# A Minibinder Against a PknH-like Extracellular Domain from Streptomyces

Target, the PknH-like extracellular domain-containing protein: MCGAHVGKKAVEPFFPPGNKLTHTGDALDNGKYASGCDYAVDNAKTLLVSSFFHEDRPTARQIAEKRATDYGGRDKKITVDASGNIALYSRGAVAVAACPGYSPDADGLPRTSFSVEILAFYPKDLSKADKTLTQLVRKLVPVVAKANGC

Starting binder, 73 residues: MKLKKAEELLIEFAQNGLDEDDAIYKIHKLARYIFKNFPILEKDPSLAIDYFYDLLKEKPEAREKVKEFLEEN

In silico complex, binder last:
Amino acid sequence: MCGAHVGKKAVEPFFPPGNKLTHTGDALDNGKYASGCDYAVDNAKTLLVSSFFHEDRPTARQIAEKRATDYGGRDKKITVDASGNIALYSRGAVAVAACPGYSPDADGLPRTSFSVEILAFYPKDLSKADKTLTQLVRKLVPVVAKANGC
Amino acid sequence: MKLKKAEELLIEFAQNGLDEDDAIYKIHKLARYIFKNFPILEKDPSLAIDYFYDLLKEKPEAREKVKEFLEEN
Repeated sequence: MCGAHVGKKAVEPFFPPGNKLTHTGDALDNGKYASGCDYAVDNAKTLLVSSFFHEDRPTARQIAEKRATDYGGRDKKITVDASGNIALYSRGAVAVAACPGYSPDADGLPRTSFSVEILAFYPKDLSKADKTLTQLVRKLVPVVAKANGC
Repeated sequence: MKLKKAEELLIEFAQNGLDEDDAIYKIHKLARYIFKNFPILEKDPSLAIDYFYDLLKEKPEAREKVKEFLEEN
């Protein structure tokens, strides 16, 4: 669920003018290998927030490069923060963190890291959103980590 | 493992009447669904997308499963 409590201010930059904000999807804190939720304004999708738990430890750059290849069209530029744990691409942001020994069920595959991803459809040009993308994904990391016992 | 870019899927979905943003949305939701329910098949969400694309092309019965998932979401 988008009950990650990041506050309306953190997500508001990704909402176009409109009358009704809605959201659907799984809770980011429900102990699953992947979760996410989707925001819409007047039934137009604006923002997807996702978490994934990985067997390996992909870097934020590695994930963002694949997303830029898959979704980014001609713009393949990746911007990585000083920590190396946050990467931006033309449609969003990726953050990674360690979660040693994450095992959500007794017979499940062990995971050692997770990623949090933001996929944004507004504003149409995300080149001006680097700071807000970084701020949002940074706020989501500790929420996912705490909820899953990292 | 065969690598298939989501860009090729987006082009194919657009040719079937989806706009680009809607196709990206559906592809990313499918990746979450696959990773959540079939984690042993794929270690990386991007590879799950490539696997799902091959499934859609080669197994018509898989298209019904995709439709059912998308209609419920």

The structures here were computed, and the effect of each substitution was inferred from how a structure prediction model rated the interface. Nothing was measured, so real binding remains unknown.

The site on the target combined a strand surface (A34 to D38, K45, L48 to F53, E117, L119), a helical stretch from R67 to Y71, and loop residues including D26, Y33, R91 and F121. It offered greasy and aromatic patches ringed by charges of both signs. The binder's second helix lay across the middle. There, the binder's I24, Y25, I27 and H28 met the target's apolar and aromatic residues, E20 and D21 faced its R91, and K29 and R32 faced its D38. Helices 1 and 3 touched the edges. Each step below changed one binder residue in the best design so far, called the reference.

1. The first substitution was F35→V, on helix 2 of the binder. F35 had rested against the target's Y33, A34 and F52. The variant came out behind in the prediction, and the starting design remained the reference. The model found no dependable placement for V35. Valine is much smaller than phenylalanine, so it probably filled less of the space beside those three residues.

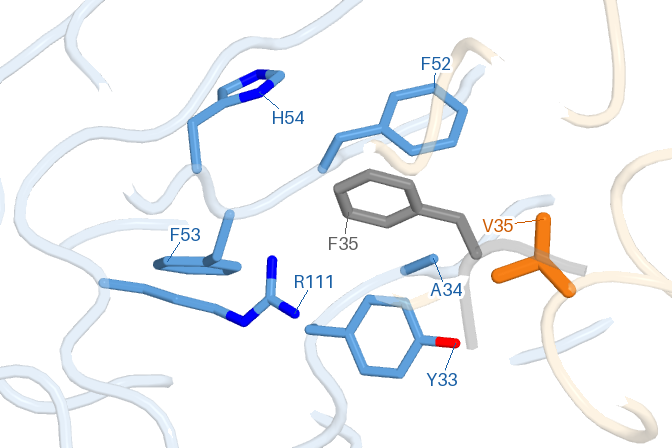
Close-up of F35→V, with the old side chain in gray, the new one in orange and target residues, including Y33, A34 and F52, in blue. Only one of the repeated predictions is pictured each time, with dashes for its possible hydrogen bonds; only those that persist from model to model count as bonds in the text.

2. Next came H28→I, also on helix 2. H28 had touched the target's L48, F52, Y71 and L119, with a hydrogen bond to Y71. This substitution was predicted to be deleterious, and the reference was kept. I28 had no reliably modelled position. Isoleucine suits greasy neighbors but cannot form a side-chain hydrogen bond, which may be what was missed.

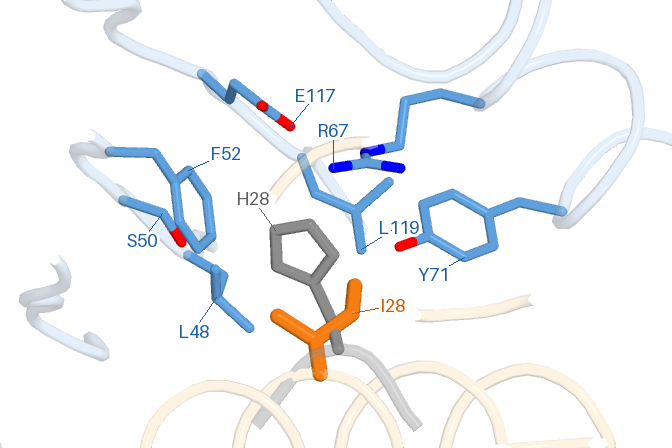
Close-up of H28→I, with target residues including L48, F52, Y71 and L119.

3. The third step was I24→L, one helical turn before H28. I24 had sat among the target's Y71, R91, L119 and F121. In the prediction the leucine variant came out behind, so the reference did not change. L24 could not be placed with confidence. The two side chains are equally large and greasy, so the difference may lie in shape: isoleucine branches right beside the backbone and leucine does not.

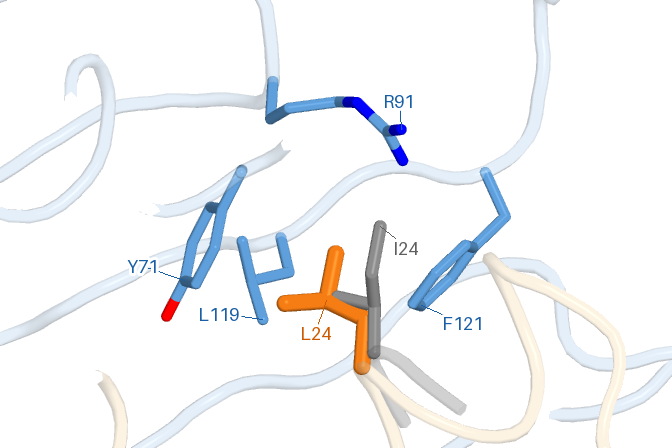
Close-up of I24→L, with target residues Y71, R91, L119 and F121.

4. Step four was K29→E, on helix 2. K29 had packed against the target's D38 and formed a salt bridge with it. The substitution was predicted to be deleterious and was not carried forward. The new side chain had no trustworthy pose. The likely reason is charge: glutamate is negative, as D38 is, so attraction would give way to repulsion.

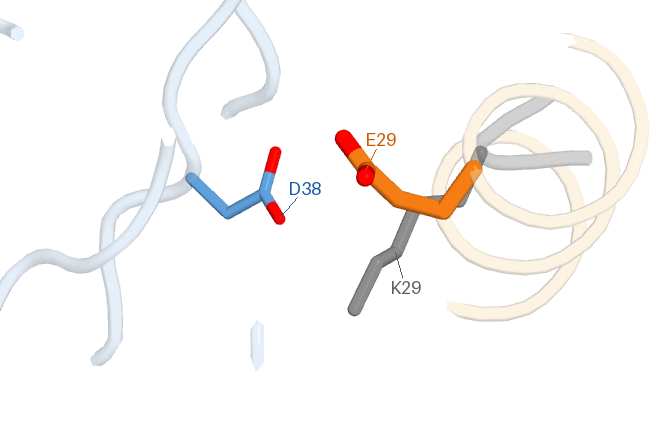
Close-up of K29→E, the variant laid onto the earlier design's pose, with target residue D38.

5. Then R32→E. R32 had been a busy residue on helix 2, packing on the target's G36, S50 and F52, bridging to D38, and hydrogen bonding to S50 and to the backbone of V49. The variant came out behind in the prediction, leaving the reference as it was. E32 was not confidently positioned. Here too, a negative charge near D38 probably worked against the interface.

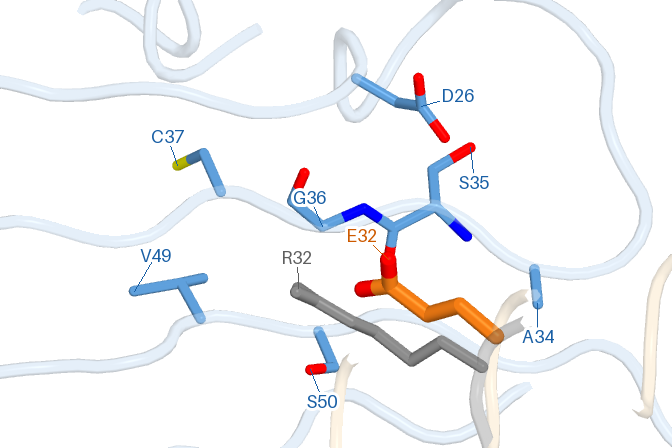
Close-up of R32→E, the variant laid onto the earlier design's pose, with target residues including G36, V49 and S50.

6. Position 35 was revisited with F35→Q. The phenylalanine still touched the target's Y33, A34 and F52. This time the substitution was predicted to be beneficial, and the glutamine variant became the new reference. Q35 kept all three contacts and added a hydrogen bond to the backbone of the target's F53. Elsewhere, the binder's E7 now touched T69, H28 touched R67 and L47 touched K66, while the salt bridge from K29 to D38 dropped out. Glutamine is longer than valine and, unlike phenylalanine, polar, which may explain why it suited this spot.

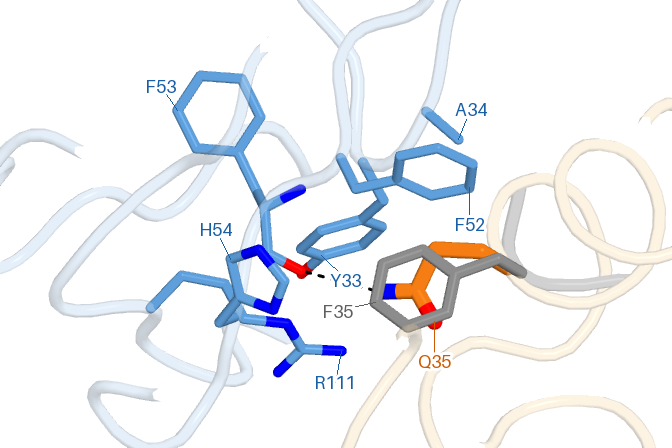
Close-up of F35→Q, with target residues including Y33, A34, F52 and F53.

7. I24→L was tried again, now with Q35 in place. I24 still touched the target's Y71, R91, L119 and F121. The variant came out far behind in the prediction, and the reference held. Once more L24 lacked a confident placement. The side-chain shape suggested in step three remains a possible reason, though the contacts cannot prove it.

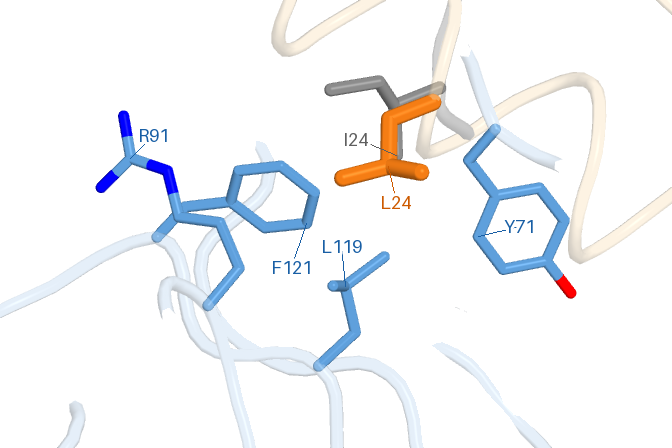
Close-up of I24→L in the Q35 design, with target residues Y71, R91, L119 and F121.

8. The work moved to helix 1 with E7→G. E7 had rested on the target's T69. The glycine variant was predicted to be deleterious, so it was set aside. G7 made no lasting contact with the target. Around it, the binder's L3 picked up D70 and Y71, and K29 regained its bridge to D38, but A6 lost D70, and L10 and I27 lost Y71. Glycine has no side chain to reach T69, though that one small contact may not account for the whole result.

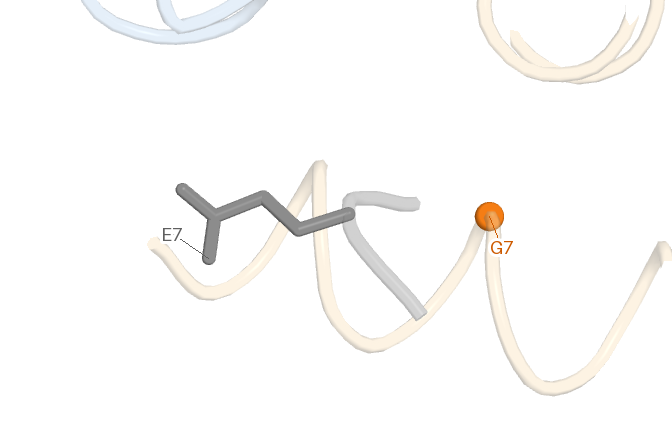
Close-up of E7→G, the old binder laid onto the new pose, with no target residue close enough to be drawn.

9. E68→K followed, on helix 4. E68 had made no steady contact with the target. The substitution was predicted to be neutral, and the reference stayed in place. K68 did not touch the target either. Even a reversal of charge seemed to matter little at this distance from the interface.

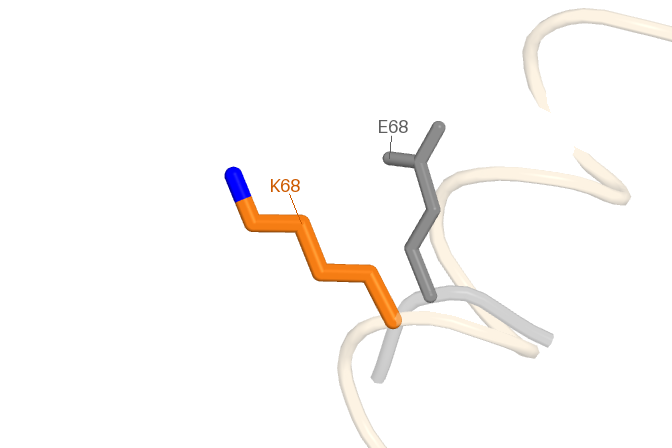
Close-up of E68→K, with no target residue close enough to be drawn.

10. Step ten was D22→Y, near the start of helix 2. In the reference, D22 only grazed the target's K45, although the starting design had shown a salt bridge there. The variant was predicted to be strongly deleterious and was dropped. Y22 had no settled pose. Tyrosine is bulkier and lacks the negative charge that suits a lysine neighbor, a plausible cause.

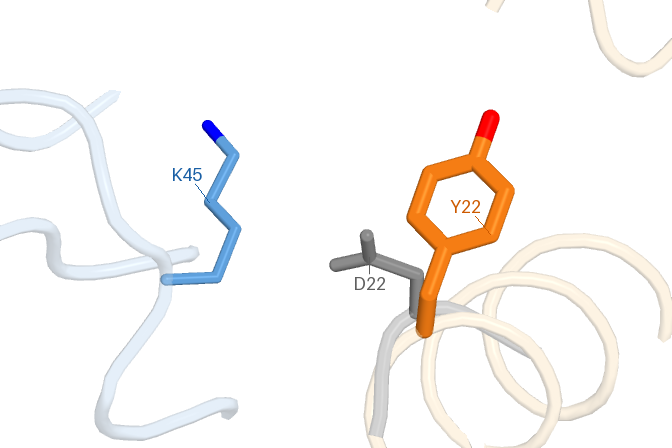
Close-up of D22→Y, with target residue K45.

11. E7→Q returned to helix 1, where E7 touched the target's T69. In the prediction this variant came out far behind, and E7 was retained. Q7 was not placed reliably. Glutamine nearly matches glutamate in size but has no charge, yet no charged partner was seen at E7, so the contacts do not explain so large a drop.

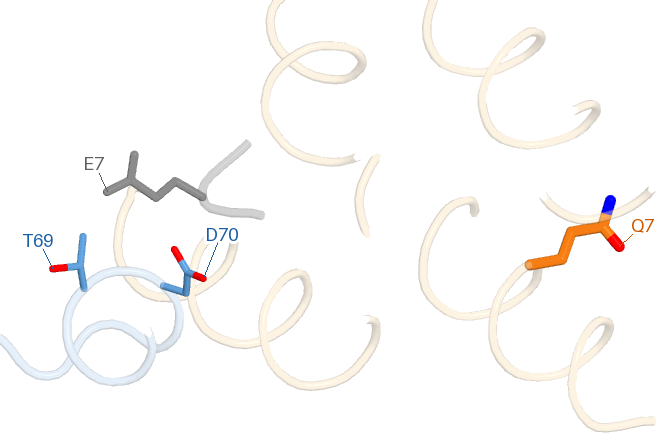
Close-up of E7→Q, the variant laid onto the earlier design's pose, with target residues T69 and D70.

12. A different side chain was tested at position 24 with I24→M. The isoleucine's neighbors were still the target's Y71, R91, L119 and F121. The substitution was predicted to be strongly deleterious, and the reference went on unchanged. M24 found no dependable position. Methionine, like leucine, is greasy but unbranched beside the backbone, which fits the idea that shape matters here.

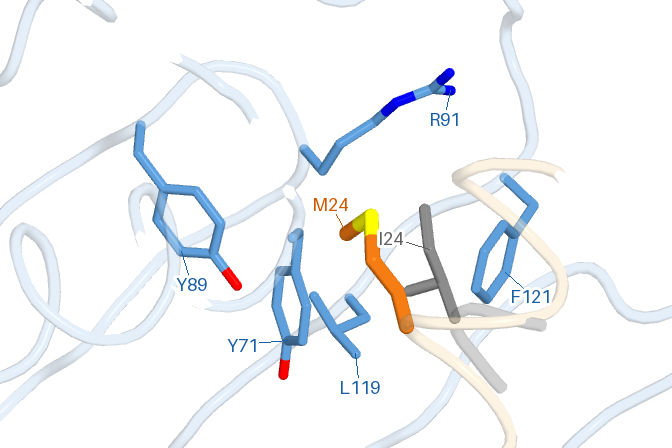
Close-up of I24→M, with target residues including Y71, R91, L119 and F121.

13. H28→K came next. H28 now touched the target's L48, F52, R67, Y71 and L119, with hydrogen bonds to S50 and Y71. The lysine variant came out far behind in the prediction and was not kept. K28 could not be confidently located. Lysine is polar but has no aromatic ring, and its positive charge would sit poorly near R67.

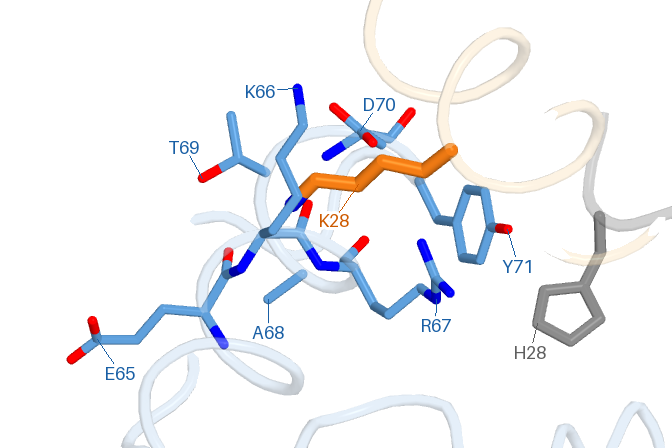
Close-up of H28→K, the variant laid onto the earlier design's pose, with target residues including R67, T69, D70 and Y71.

14. On helix 3, the substitution was D50→I. D50 had formed a salt bridge with the target's K66, though it also lay near the like-charged D70. The variant was predicted to be deleterious, and D50 stayed. I50 had no clear pose. An uncharged isoleucine cannot replace the bridge to K66, which probably contributed.

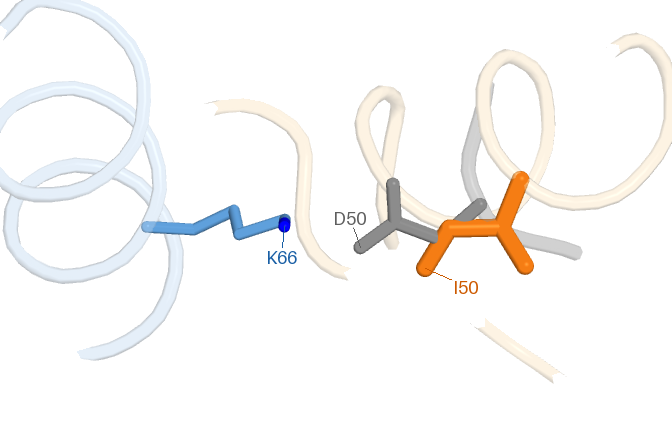
Close-up of D50→I, the variant laid onto the earlier design's pose, with target residue K66.

15. E58→D lay in the loop between helices 3 and 4. E58 had made no steady target contact. The variant came out far ahead in the prediction and became the new reference. D58 did not touch the target either. The changes appeared on helix 1: the binder's I11 now packed on D70, and Q15 hydrogen bonded to the backbone of T69 and D70, while A6, E7 and L10 lost their contacts with D70, T69 and Y71 respectively. How a loop residue brought this about is not clear from the contacts.

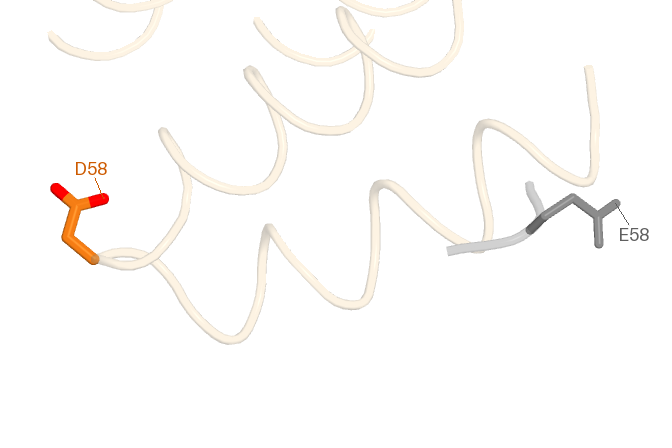
Close-up of E58→D, the old binder laid onto the new pose, with no target residue close enough to be drawn.

16. E20→D was tried on helix 2. E20 had held a salt bridge with the target's R91. The substitution was predicted to be strongly deleterious, so E20 was kept. D20 made no steady contact, and Q15 lost its hydrogen bond to the backbone of T69. Aspartate carries the same charge on a shorter side chain, so it probably fell short of R91.

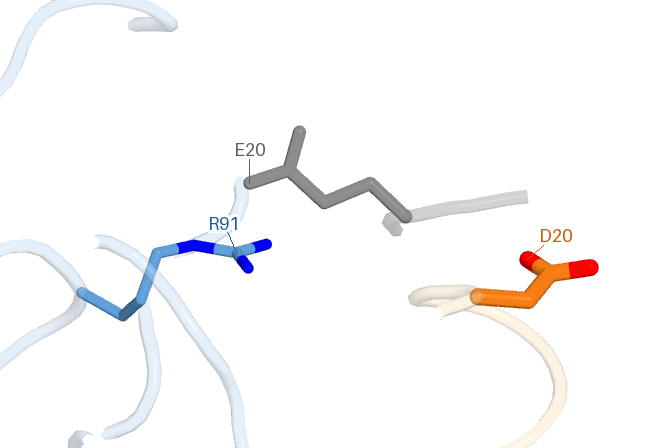
Close-up of E20→D, with target residue R91.

17. The last step was R32→I. R32 had packed on the target's S35, G36 and F52, bridged to D38 and hydrogen bonded to S50. The variant came out far behind in the prediction, and the reference stood. I32 still packed on S35, G36, S50 and F52, but the binder shifted, and the contacts of I11 and Q15 with D70 and T69 were lost. Isoleucine kept the packing but could not supply the charge or the hydrogen bond, the likely weakness.

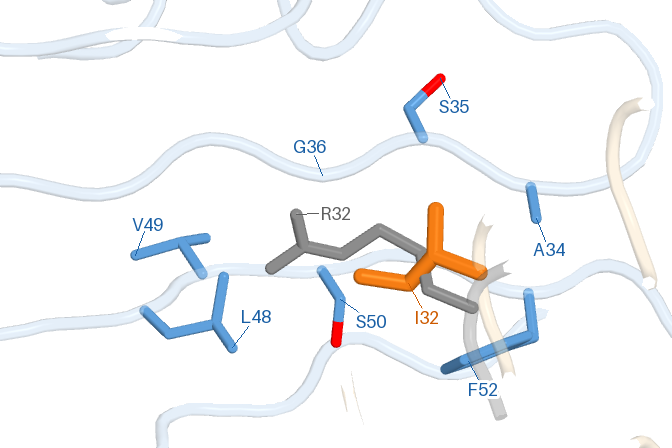
Close-up of R32→I, with target residues including S35, G36, S50 and F52.

The overall best was therefore the design from step fifteen, which carried F35→Q and E58→D and was predicted to be far better than the start: MKLKKAEELLIEFAQNGLDEDDAIYKIHKLARYIQKNFPILEKDPSLAIDYFYDLLKDKPEAREKVKEFLEEN

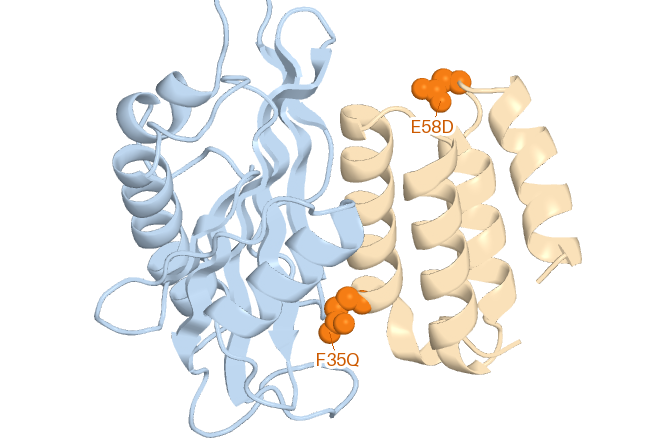
The whole final complex, with the target in pale blue, the binder in pale orange and the side chains that differ from the start as orange spheres.

What does this target want from a binder? The predictions favor a central helix that pairs greasy contacts with well-placed charges. Position 24 called for isoleucine beside Y71, R91, L119 and F121; leucine and methionine both fell behind. Position 28 favored histidine, which is aromatic and can hydrogen bond; neither isoleucine nor lysine replaced it.

Charge mattered at the rim. Position 32 favored arginine facing D38 and S50, and position 29 favored lysine over glutamate. Position 20 needed a negative side chain long enough to reach R91. Aspartate did better than the isoleucine tried near K66 and the tyrosine tried near K45. At position 35, long, polar glutamine suited Y33, A34, F52 and the backbone of F53.

Some lessons are looser. Glutamate was favored at position 7 without a clear reason, and the gain at position 58 came without direct contact. D21, Y25 and I27 touched the target in the final model but were never varied, so their importance is untested.

The predictions advise against placing negative charge near D38, shortening the side chain that reaches R91, or trading H28 for a residue that is only greasy or only charged.